A leucine in a helical stretch of the target lay against both chains of the starting antibody at once. The target was a pyridoxamine 5'-phosphate oxidase N-terminal domain-containing protein from Nocardiaceae, and the binder was an antibody Fv.

Target sequence: MTWNDLATSKYALLTTYKKDGTPVGTPVWVAPDGDRILIWTTRESWKVRRMRRDPRVLLQECDNRGRTVGTEVHTGTATILDADGTRHVRDTVASKYGVLGALAIRGHRLLRGAEASVGIAIAERGS

Starting design: VH: QITLKESGPTLVKPTQTLTLTCTFSGFSLSSPDVVVSWIRQPPGKALEWLALIDSKGKTSNNPSLKSRLTVTKDTSKNQVVLTMTNMDPVDTATYYCARLSDSGSFAYWGQGTLVTVSS VL: DIQMTQSPSSLSTSVGDRVTITCRASQGIYTGIAWYQQKPGKAPKLLIYETSKLQSGVASRFSGSGSGTDFTFTISSLQPEDVATYFCQQLTPLSITFGQGTKLEIK

The two are predicted to dock like this:
């Protein structure tokens, strides 16, 4: 599975790192954006805190419980996006998942507020 | 007043294709943010979401049923049509159409139609 | 997709009693949860949407609460007309899922 194929998967396992180097995997929804993979997630989450400190990440295809599918693991560098970038991520996720994606995003904003979510862009680290 | 009503065959044979029509009034698929969905319920069992279609004709299907489902619309007739291929006795259920709200819930349902799949 | 596990599967209690039904999602909830009442031979009736909001025309004895993966539906004082099956429902970017239901009866 290539990086571009992973961007179109239902779920990806996002591995982030604790301060002591311990890896933590969480399943996330992903969307393609050129050479980048976009992630829509909760701003006040441990994965976002970990990526702010250490932007190194791994991505691999998984099911909705985070169980990996296949063996291929990709390395990436995370960027926490600003408000405009986060809006772009929400629009891209809504486009990928259609009406259900749009309703899930809208419902999250109505219940939690627009600033409760954040967009993350992952660039492949293939050097 | 919003109403929805399902119509179509009540008996189909295994392997046949089921076609059901939802006819509704009190709203139009030309209106933005309108979404009509198909949901089924086997006798004595949980509801299962099947598919939906929005005012722009964009659809979403239950991934567990994959390509068996097709949903189309005729906005001028206030109709949404479900087609489900390769019917099997386990598909015996009451089939509902319902309107999905922007809260992600269903406030308006048809009365349902029981479809029996047997030889 | 998210699995919705309802508890209990059935419940028998008396008029006037407080009824509590729980729903657990296999993952976190994005749009909140809905609760439905269904009587035999009828379509479901929406009672609660967005976890805790009462649908128009629904009696105030019905309520909902919860967050994350754990959700509760309550009837504050059971009435004879509340005999029915109750379902929870979740929406995710991939699917809409329902709980298996709780059959509520009067002793």
């Amino acid at each position: 599975m290539t990086w571009n194929d992973l961007a179109t998967s239902k779920y990806a396992l996002l591995t982030t790192y604790k301060k002591d180097g311990t890896p933590v995997g969480t399943p996330v929804w992903v969307a393609p954006d050129g050479d980048r993979i976009l992630i829509w997630t909760t701003r006040e989450s441990w994965k976002v805190r970990r990526m702010r400190r250490d932007p190194r990440v791994l991505l691999q295809e998984c099911d909705n419980r985070g169980r990996t599918v296949g063996t291929e693991v990709h390395t990436g560098t995370a960027t926490i996006l600003d408000a405009d970038g986060t809006r772009h991520v929400r629009d891209t996720v809504a486009s990928k998942y259609g009406v259900l994606g749009a309703l899930a995003i809208r419902g999250h904003r109505l219940l939690r507020g627009a600033e409760a979510s954040v967009g993350i862009a992952i660039a492949e680290r293939g050097s | 007043q919003i109403t929805l009503k399902e119509s179509g065959p009540t008996l189909v044979k295994p392997t046949q294709t089921l076609t059901l029509t939802c006819t509704f009034s009190g709203f139009s698929l030309s209106s933005p943010d309108v979404v009509v969905s198909w949901i089924r319920q086997p006798p004595g069992k949980a509801l299962e979401w099947l598919a939906l279609i929005d005012s722009k004709g964009k659809t979403s299907n239950n991934p567990s049923l994959k390509s068996r489902l097709t949903v189309t619309k005729d906005t001028s007739k206030n109709q949404v049509v479900l087609t489900m291929t390769n019917m099997d006795p386990v598909d015996t259920a009451t089939y509902y159409c319902a309107r999905l709200s922007d809260s992600g819930s269903f406030a308006y349902w048809g009365q349902g139609t029981l479809v029996t799949v047997s030889s | 997709d998210i699995q919705m596990t309802q508890s209990p599967s059935s419940l028998s209690t008396s008029v006037g009693d407080r009824v509590t039904i729980t729903c657990r999602a296999s993952q976190g909830i994005y749009t909140g949860i809905a609760w439905y009442q269904q009587k035999p031979g009828k379509a479901p009736k929406l009672l609660i949407y967005e976890t805790s909001k009462l649908q128009s025309g629904v009696a105030s004895r019905f309520s909902g609460s919860g967050s994350g993966t754990d959700f509760t539906f309550t009837i504050s004082s059971l009435q004879p007309e509340d005999v029915a099956t109750y379902f929870c429902q979740q929406l995710t970017p991939l699917s809409i899922t329902f709980g298996q239901g709780t059959k509520l009866e009067i002793k």

That leucine, target Leu100, belonged to a nonpolar patch with Val99, Leu103 and Ala104, and the wider site included aromatic residues and arginines. Antibody residues are labelled heavy or light and numbered sequentially along each chain. All structures, and the direction of every change in binding, were computed and were not checked by experiment.

## Light Ile96→Trp

The replacement light Ile96→Trp, in CDR-L3, was predicted to diminish binding relative to the starting design. The isoleucine had rested against target Leu100, whereas the mutant could not be placed reliably on the target. The indole may have been too large for this space.

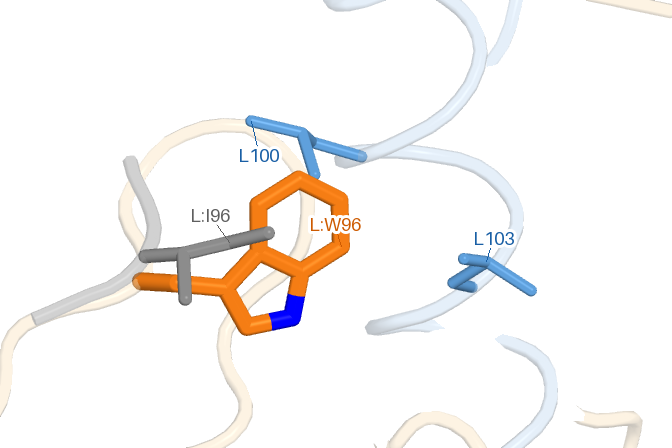
Light Ile96→Trp laid onto the earlier pose, with the old side chain gray, the new one orange, and target Leu100 and Leu103 blue. In every panel, a dashed line is a polar contact in that particular model; only those that persist from model to model count as bonds in the text.

## Light Pro93→Gly

Light Pro93→Gly came out behind in the prediction. This CDR-L3 proline had touched target Trp29, Tyr97 and Ala104, and no dependable pose emerged without it. Glycine probably gave up nonpolar contact while loosening the loop.

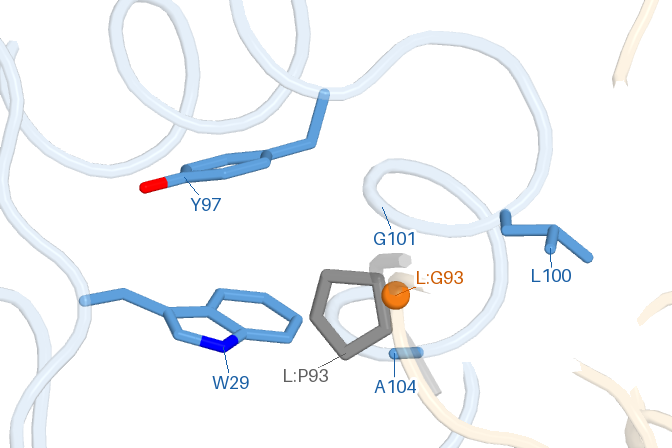
Light Pro93→Gly with target Trp29, Tyr97, Leu100, Gly101 and Ala104.

## Heavy Ser60→Asn

In CDR-H2, heavy Ser60→Asn left predicted affinity about the same and was not retained. Asparagine kept the serine's contact with target Leu100 and added hydrogen bonds to the backbone of Tyr97 and Val99. These may only have repaid the cost of removing water from the polar groups.

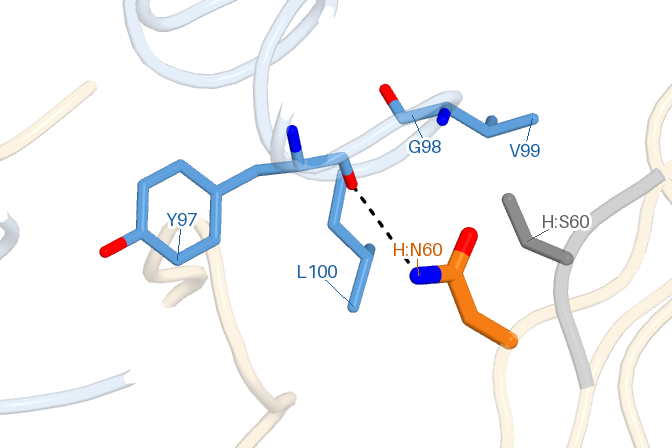
Heavy Ser60→Asn beside target Tyr97 through Leu100.

## Light Leu91→Phe

Predicted affinity was lower with light Leu91→Phe. The CDR-L3 leucine had fitted against target Leu100, Leu103 and Ala104, but the mutant's placement was uncertain. A rigid ring, although also hydrophobic, presumably matched this surface less well.

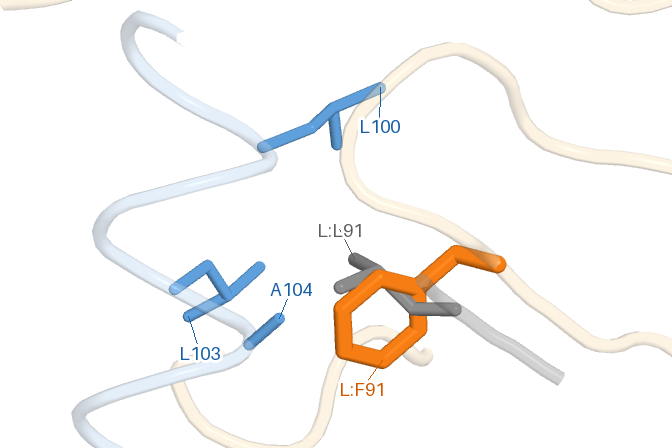
Light Leu91→Phe with target Leu100, Leu103 and Ala104.

## Heavy Asp54→Met

Heavy Asp54→Met, in CDR-H2, was predicted to be harmful. The aspartate had lain against target Val99, seemingly a suitable neighbour for methionine. The mutant yielded no trustworthy pose, and the contacts did not explain the loss.

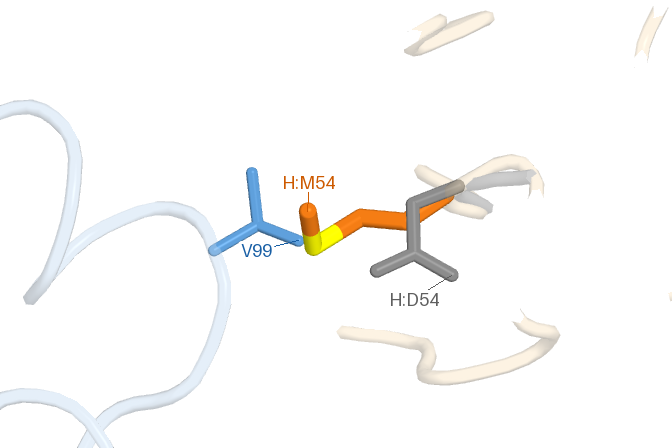
Heavy Asp54→Met laid onto the earlier pose near target Val99.

## Heavy Asp102→Ser

The CDR-H3 replacement heavy Asp102→Ser was predicted to be harmless, but offered no gain and was set aside. A salt bridge to target Arg106 gave way to a hydrogen bond from the serine's backbone, while packing with the arginine persisted. The charge pair therefore appeared dispensable in this setting.

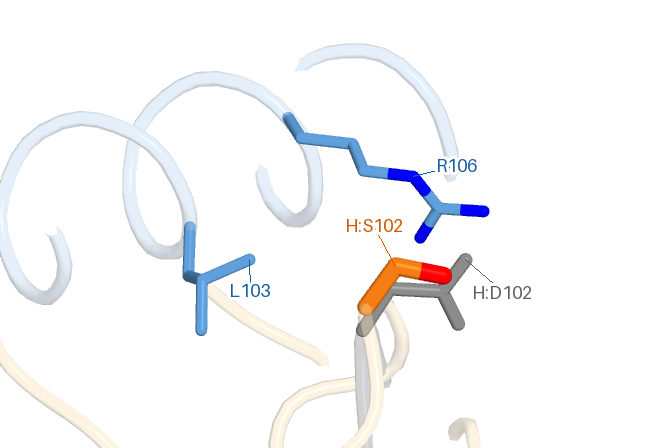
Heavy Asp102→Ser with target Leu103 and Arg106.

## Heavy Asp33→Glu

Heavy Asp33→Glu came out roughly level in the prediction, so the starting design remained the current lead. Neither acid at this CDR-H1 position made lasting contact with the target, which was consistent with the extra methylene mattering little.

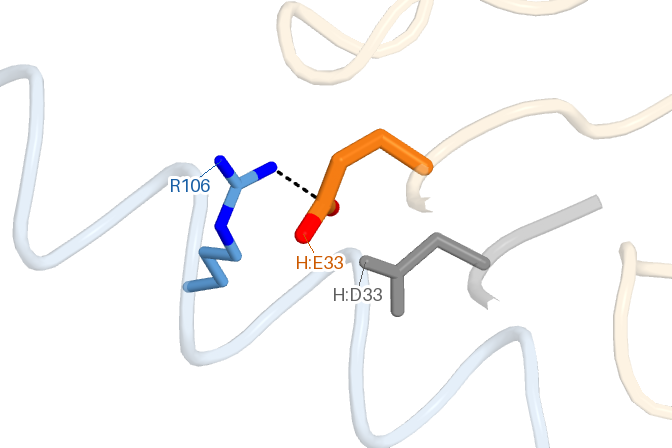
Heavy Asp33→Glu with target Arg106.

## Heavy Ser60→Gly and light Leu91→Ile

Together, heavy Ser60→Gly and light Leu91→Ile were predicted to diminish binding. Both original residues had touched target Leu100, the leucine also reaching Leu103 and Ala104, and the mutant had no well-defined pose. Added flexibility from glycine or the altered branching of isoleucine could have been responsible, but the two were not separated.

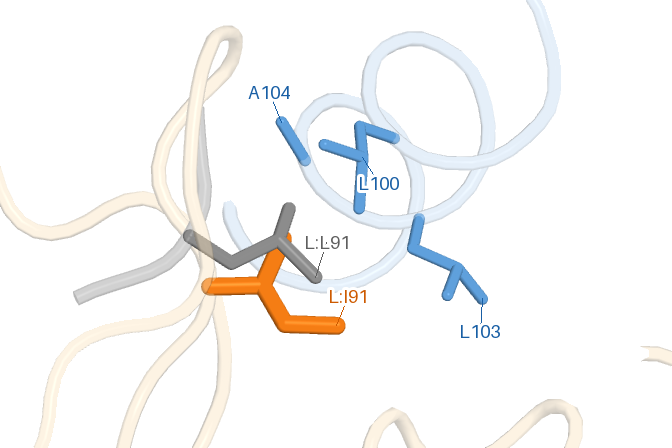
Light Leu91→Ile with target Leu100, Leu103 and Ala104.

## Light Ile96→Pro

With light Ile96→Pro, the mutant fell behind the current lead in the prediction. Isoleucine had met target Leu100, while the contacts of proline could not be established. Since tryptophan had also fared worse, the position seemed to need a particular aliphatic shape, and proline may additionally have distorted the backbone.

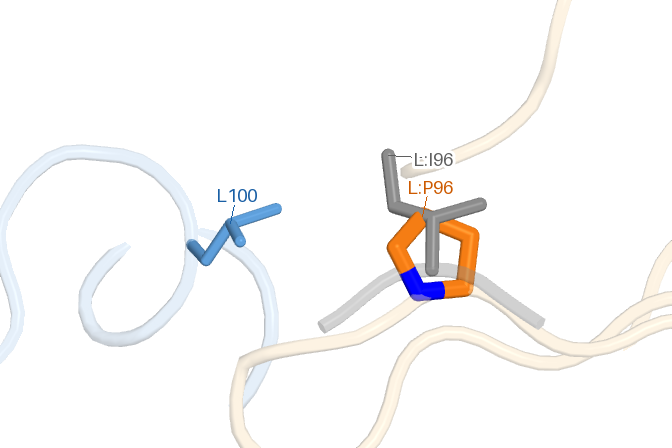
Light Ile96→Pro beside target Leu100.

## Heavy Leu100→Phe

Heavy Leu100→Phe lowered predicted affinity. This CDR-H3 leucine had leaned on target Leu103, and the aromatic mutant gave no reliable complex. There may have been too little room for a ring.

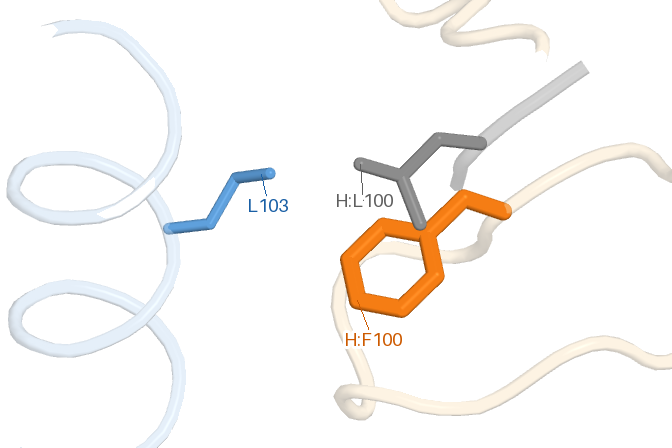
Heavy Leu100→Phe beside target Leu103.

## Heavy Leu100→Met and light Pro93→Phe

Combining heavy Leu100→Met with light Pro93→Phe made little difference to predicted binding, and the pair was not adopted. Methionine preserved the contact with target Leu103. Phenylalanine kept the proline's partners and also reached target Trp40, Val93, Gly101 and Ile105. The broader contact brought no net benefit, although this mutant alone could not distinguish two neutral effects from two opposing ones.

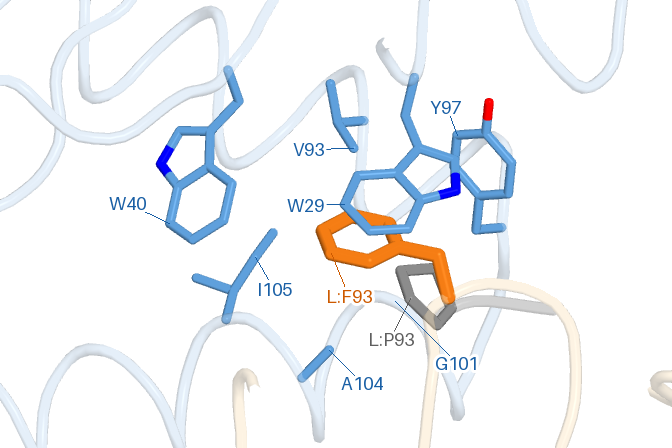
Light Pro93→Phe among target Trp29, Trp40, Val93, Tyr97, Gly101, Ala104 and Ile105.

## Heavy Asp33→Arg and light Glu50→Asp

Heavy Asp33→Arg with light Glu50→Asp was predicted to boost binding, and this mutant became the current lead. In CDR-L2, the glutamate had only grazed target Leu111, whereas the shorter aspartate settled against it and formed a salt bridge with target Arg112. Heavy Arg33, unlike its predecessor, lay against target Arg106 despite their like charges. Heavy Asp102 meanwhile shifted its packing from target Arg106 to Leu110. The new salt bridge was a plausible contributor, but neither replacement was tested alone.

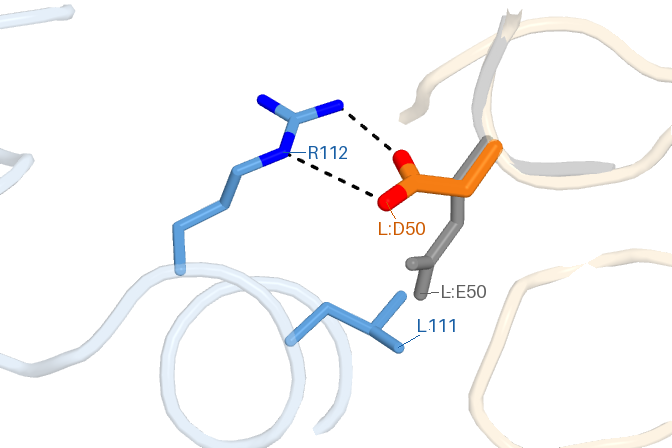
Light Glu50→Asp with target Leu111 and Arg112, the old binder laid onto the new pose.

## Heavy Gly104→Leu

Heavy Gly104→Leu came out ahead in the prediction and was carried forward. The CDR-H3 glycine had made no stable contact, while leucine covered target Leu103, Ala104 and Gly107. The small alanine and glycine on the target probably left a hollow that leucine could fill.

The surroundings also rearranged. Target Leu103 exchanged heavy Leu100 and light Leu91 for heavy Val35 and Leu52, the last of which left target Leu100. Light Lys53 gained a hydrogen bond to the backbone of target Leu111.

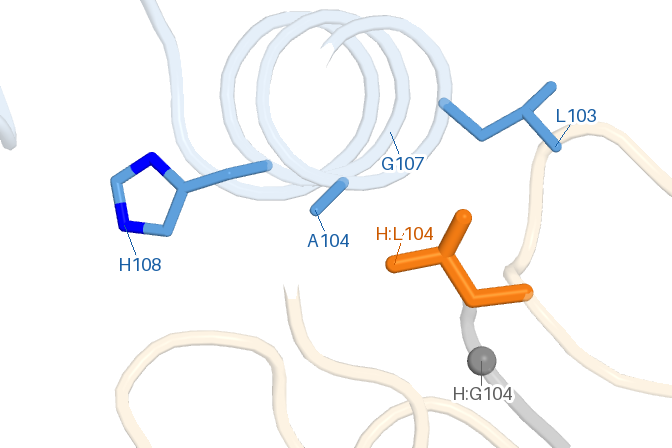
Heavy Gly104→Leu with target Leu103, Ala104, Gly107 and His108.

## Heavy Ser60→Asp

Predicted affinity was essentially unchanged by heavy Ser60→Asp, and the current lead stood. Serine by now only brushed target Val99 and Leu100, whereas aspartate hydrogen-bonded to the backbone of both and rested on Val99. Packing around target Leu100 and Leu103 partly reverted, and light Gln27 lost its hydrogen bond to target Asn64. As with asparagine, extra polar contacts here gave no computed advantage.

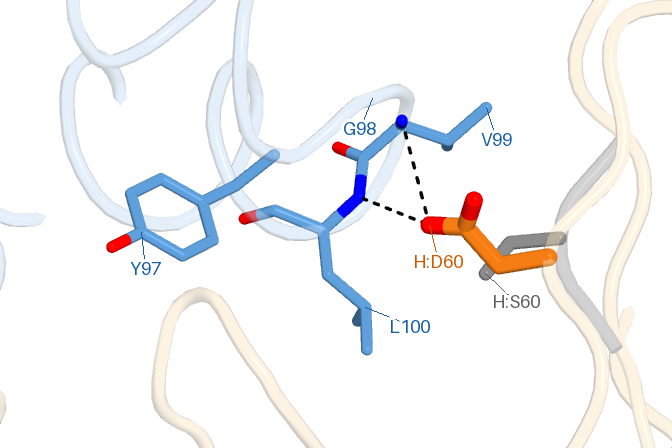
Heavy Ser60→Asp beside target Tyr97 through Leu100.

## Light Leu91→Glu

Light Leu91→Glu was predicted to be severely harmful. In the current lead, the leucine adjoined target Leu100 and Ala104, and no credible pose was found for the mutant. Burying a carboxylate against these residues would probably strip it of water without supplying a compensating partner.

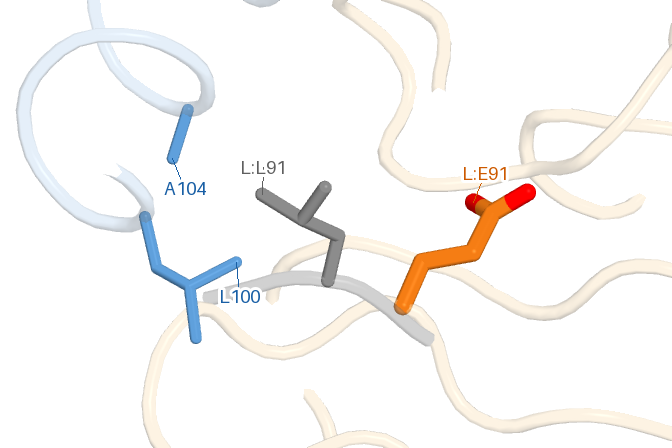
Light Leu91→Glu with target Leu100 and Ala104.

## Heavy Val35→Arg and heavy Ser103→Val

The mutant carrying heavy Val35→Arg and heavy Ser103→Val came out far behind in the prediction. The CDR-H1 valine had contacted target Leu103, and the CDR-H3 serine had scarcely reached target Leu111. The new contacts could not be resolved. A long, charged arginine in a nonpolar space seemed the likelier cause, though its effect was not isolated.

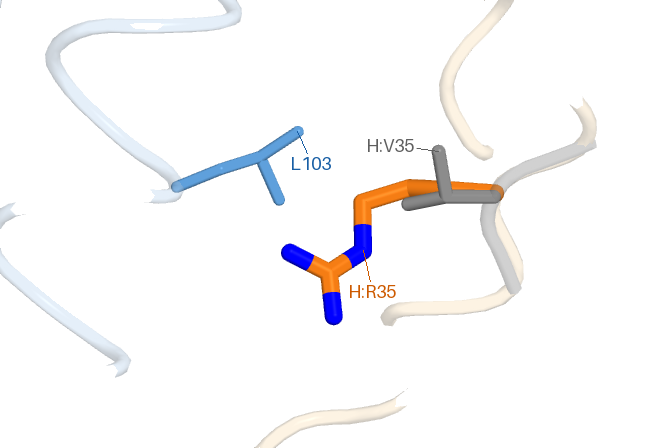
Heavy Val35→Arg laid onto the earlier pose near target Leu103.

## Light Pro93→Phe

On its own, light Pro93→Phe was predicted to be helpful and was kept. Proline had touched target Trp29, Tyr97, Gly101 and Ala104. The phenyl ring retained these and extended to Trp40, Val93 and Ile105, apparently filling an aromatic-lined pocket, while light Ile2 gained contact with target Trp29. The same ring contacts had brought no gain alongside heavy Leu100→Met, so either methionine had offset the benefit or the benefit depended on the replacements adopted since.

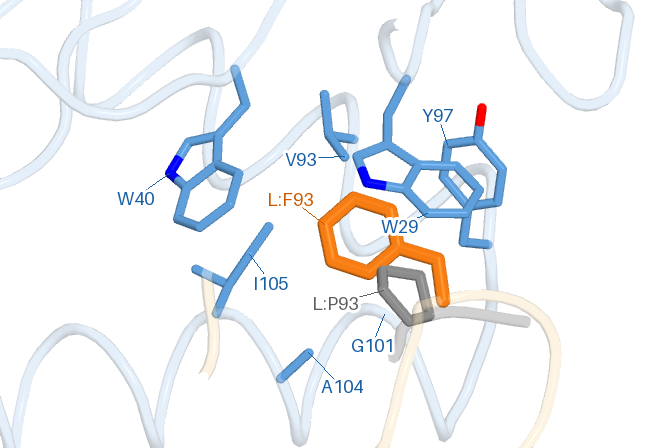
Light Pro93→Phe with target Trp29, Trp40, Val93, Tyr97, Gly101, Ala104 and Ile105.

## The final design and the preferences of the site

This mutant was the best design overall and came out far ahead of the start in the prediction. It carried heavy Asp33→Arg, heavy Gly104→Leu, light Glu50→Asp and light Pro93→Phe.

Final design: VH: QITLKESGPTLVKPTQTLTLTCTFSGFSLSSPRVVVSWIRQPPGKALEWLALIDSKGKTSNNPSLKSRLTVTKDTSKNQVVLTMTNMDPVDTATYYCARLSDSLSFAYWGQGTLVTVSS VL: DIQMTQSPSSLSTSVGDRVTITCRASQGIYTGIAWYQQKPGKAPKLLIYDTSKLQSGVASRFSGSGSGTDFTFTISSLQPEDVATYFCQQLTFLSITFGQGTKLEIK

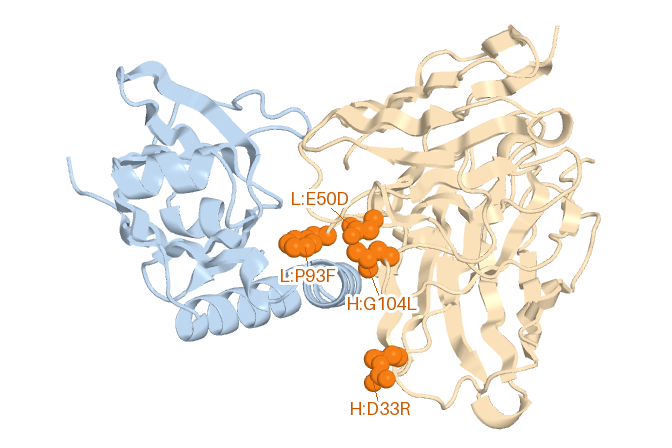
The final complex, with the target pale blue, the binder pale orange and the side chains that differ from the start as orange spheres.

The predictions favored a closely fitted nonpolar surface along the target's helical stretch. Light Leu91 and Ile96 supplied aliphatic contacts with target Leu100, beside heavy Trp49, while heavy Val35, Leu52 and Leu104 gathered around target Leu103. Added bulk was favored where space appeared to remain: a leucine at heavy 104 and, in the final background, a phenylalanine at light 93 among target Trp29, Trp40 and Tyr97. Near target Arg106 and Arg112, heavy Arg33 and light Asp50 were favored as a pair.

The predictions disfavored the aromatic rings tried at light 91, light 96 and heavy 100, as well as glycine at light 93, proline at light 96 and methionine in place of heavy Asp54. Extra hydrogen bonds from heavy 60 offered no advantage. Above all, they argued against charge in the nonpolar core, since the largest predicted losses came from mutants that introduced it opposite target Leu100 or Leu103.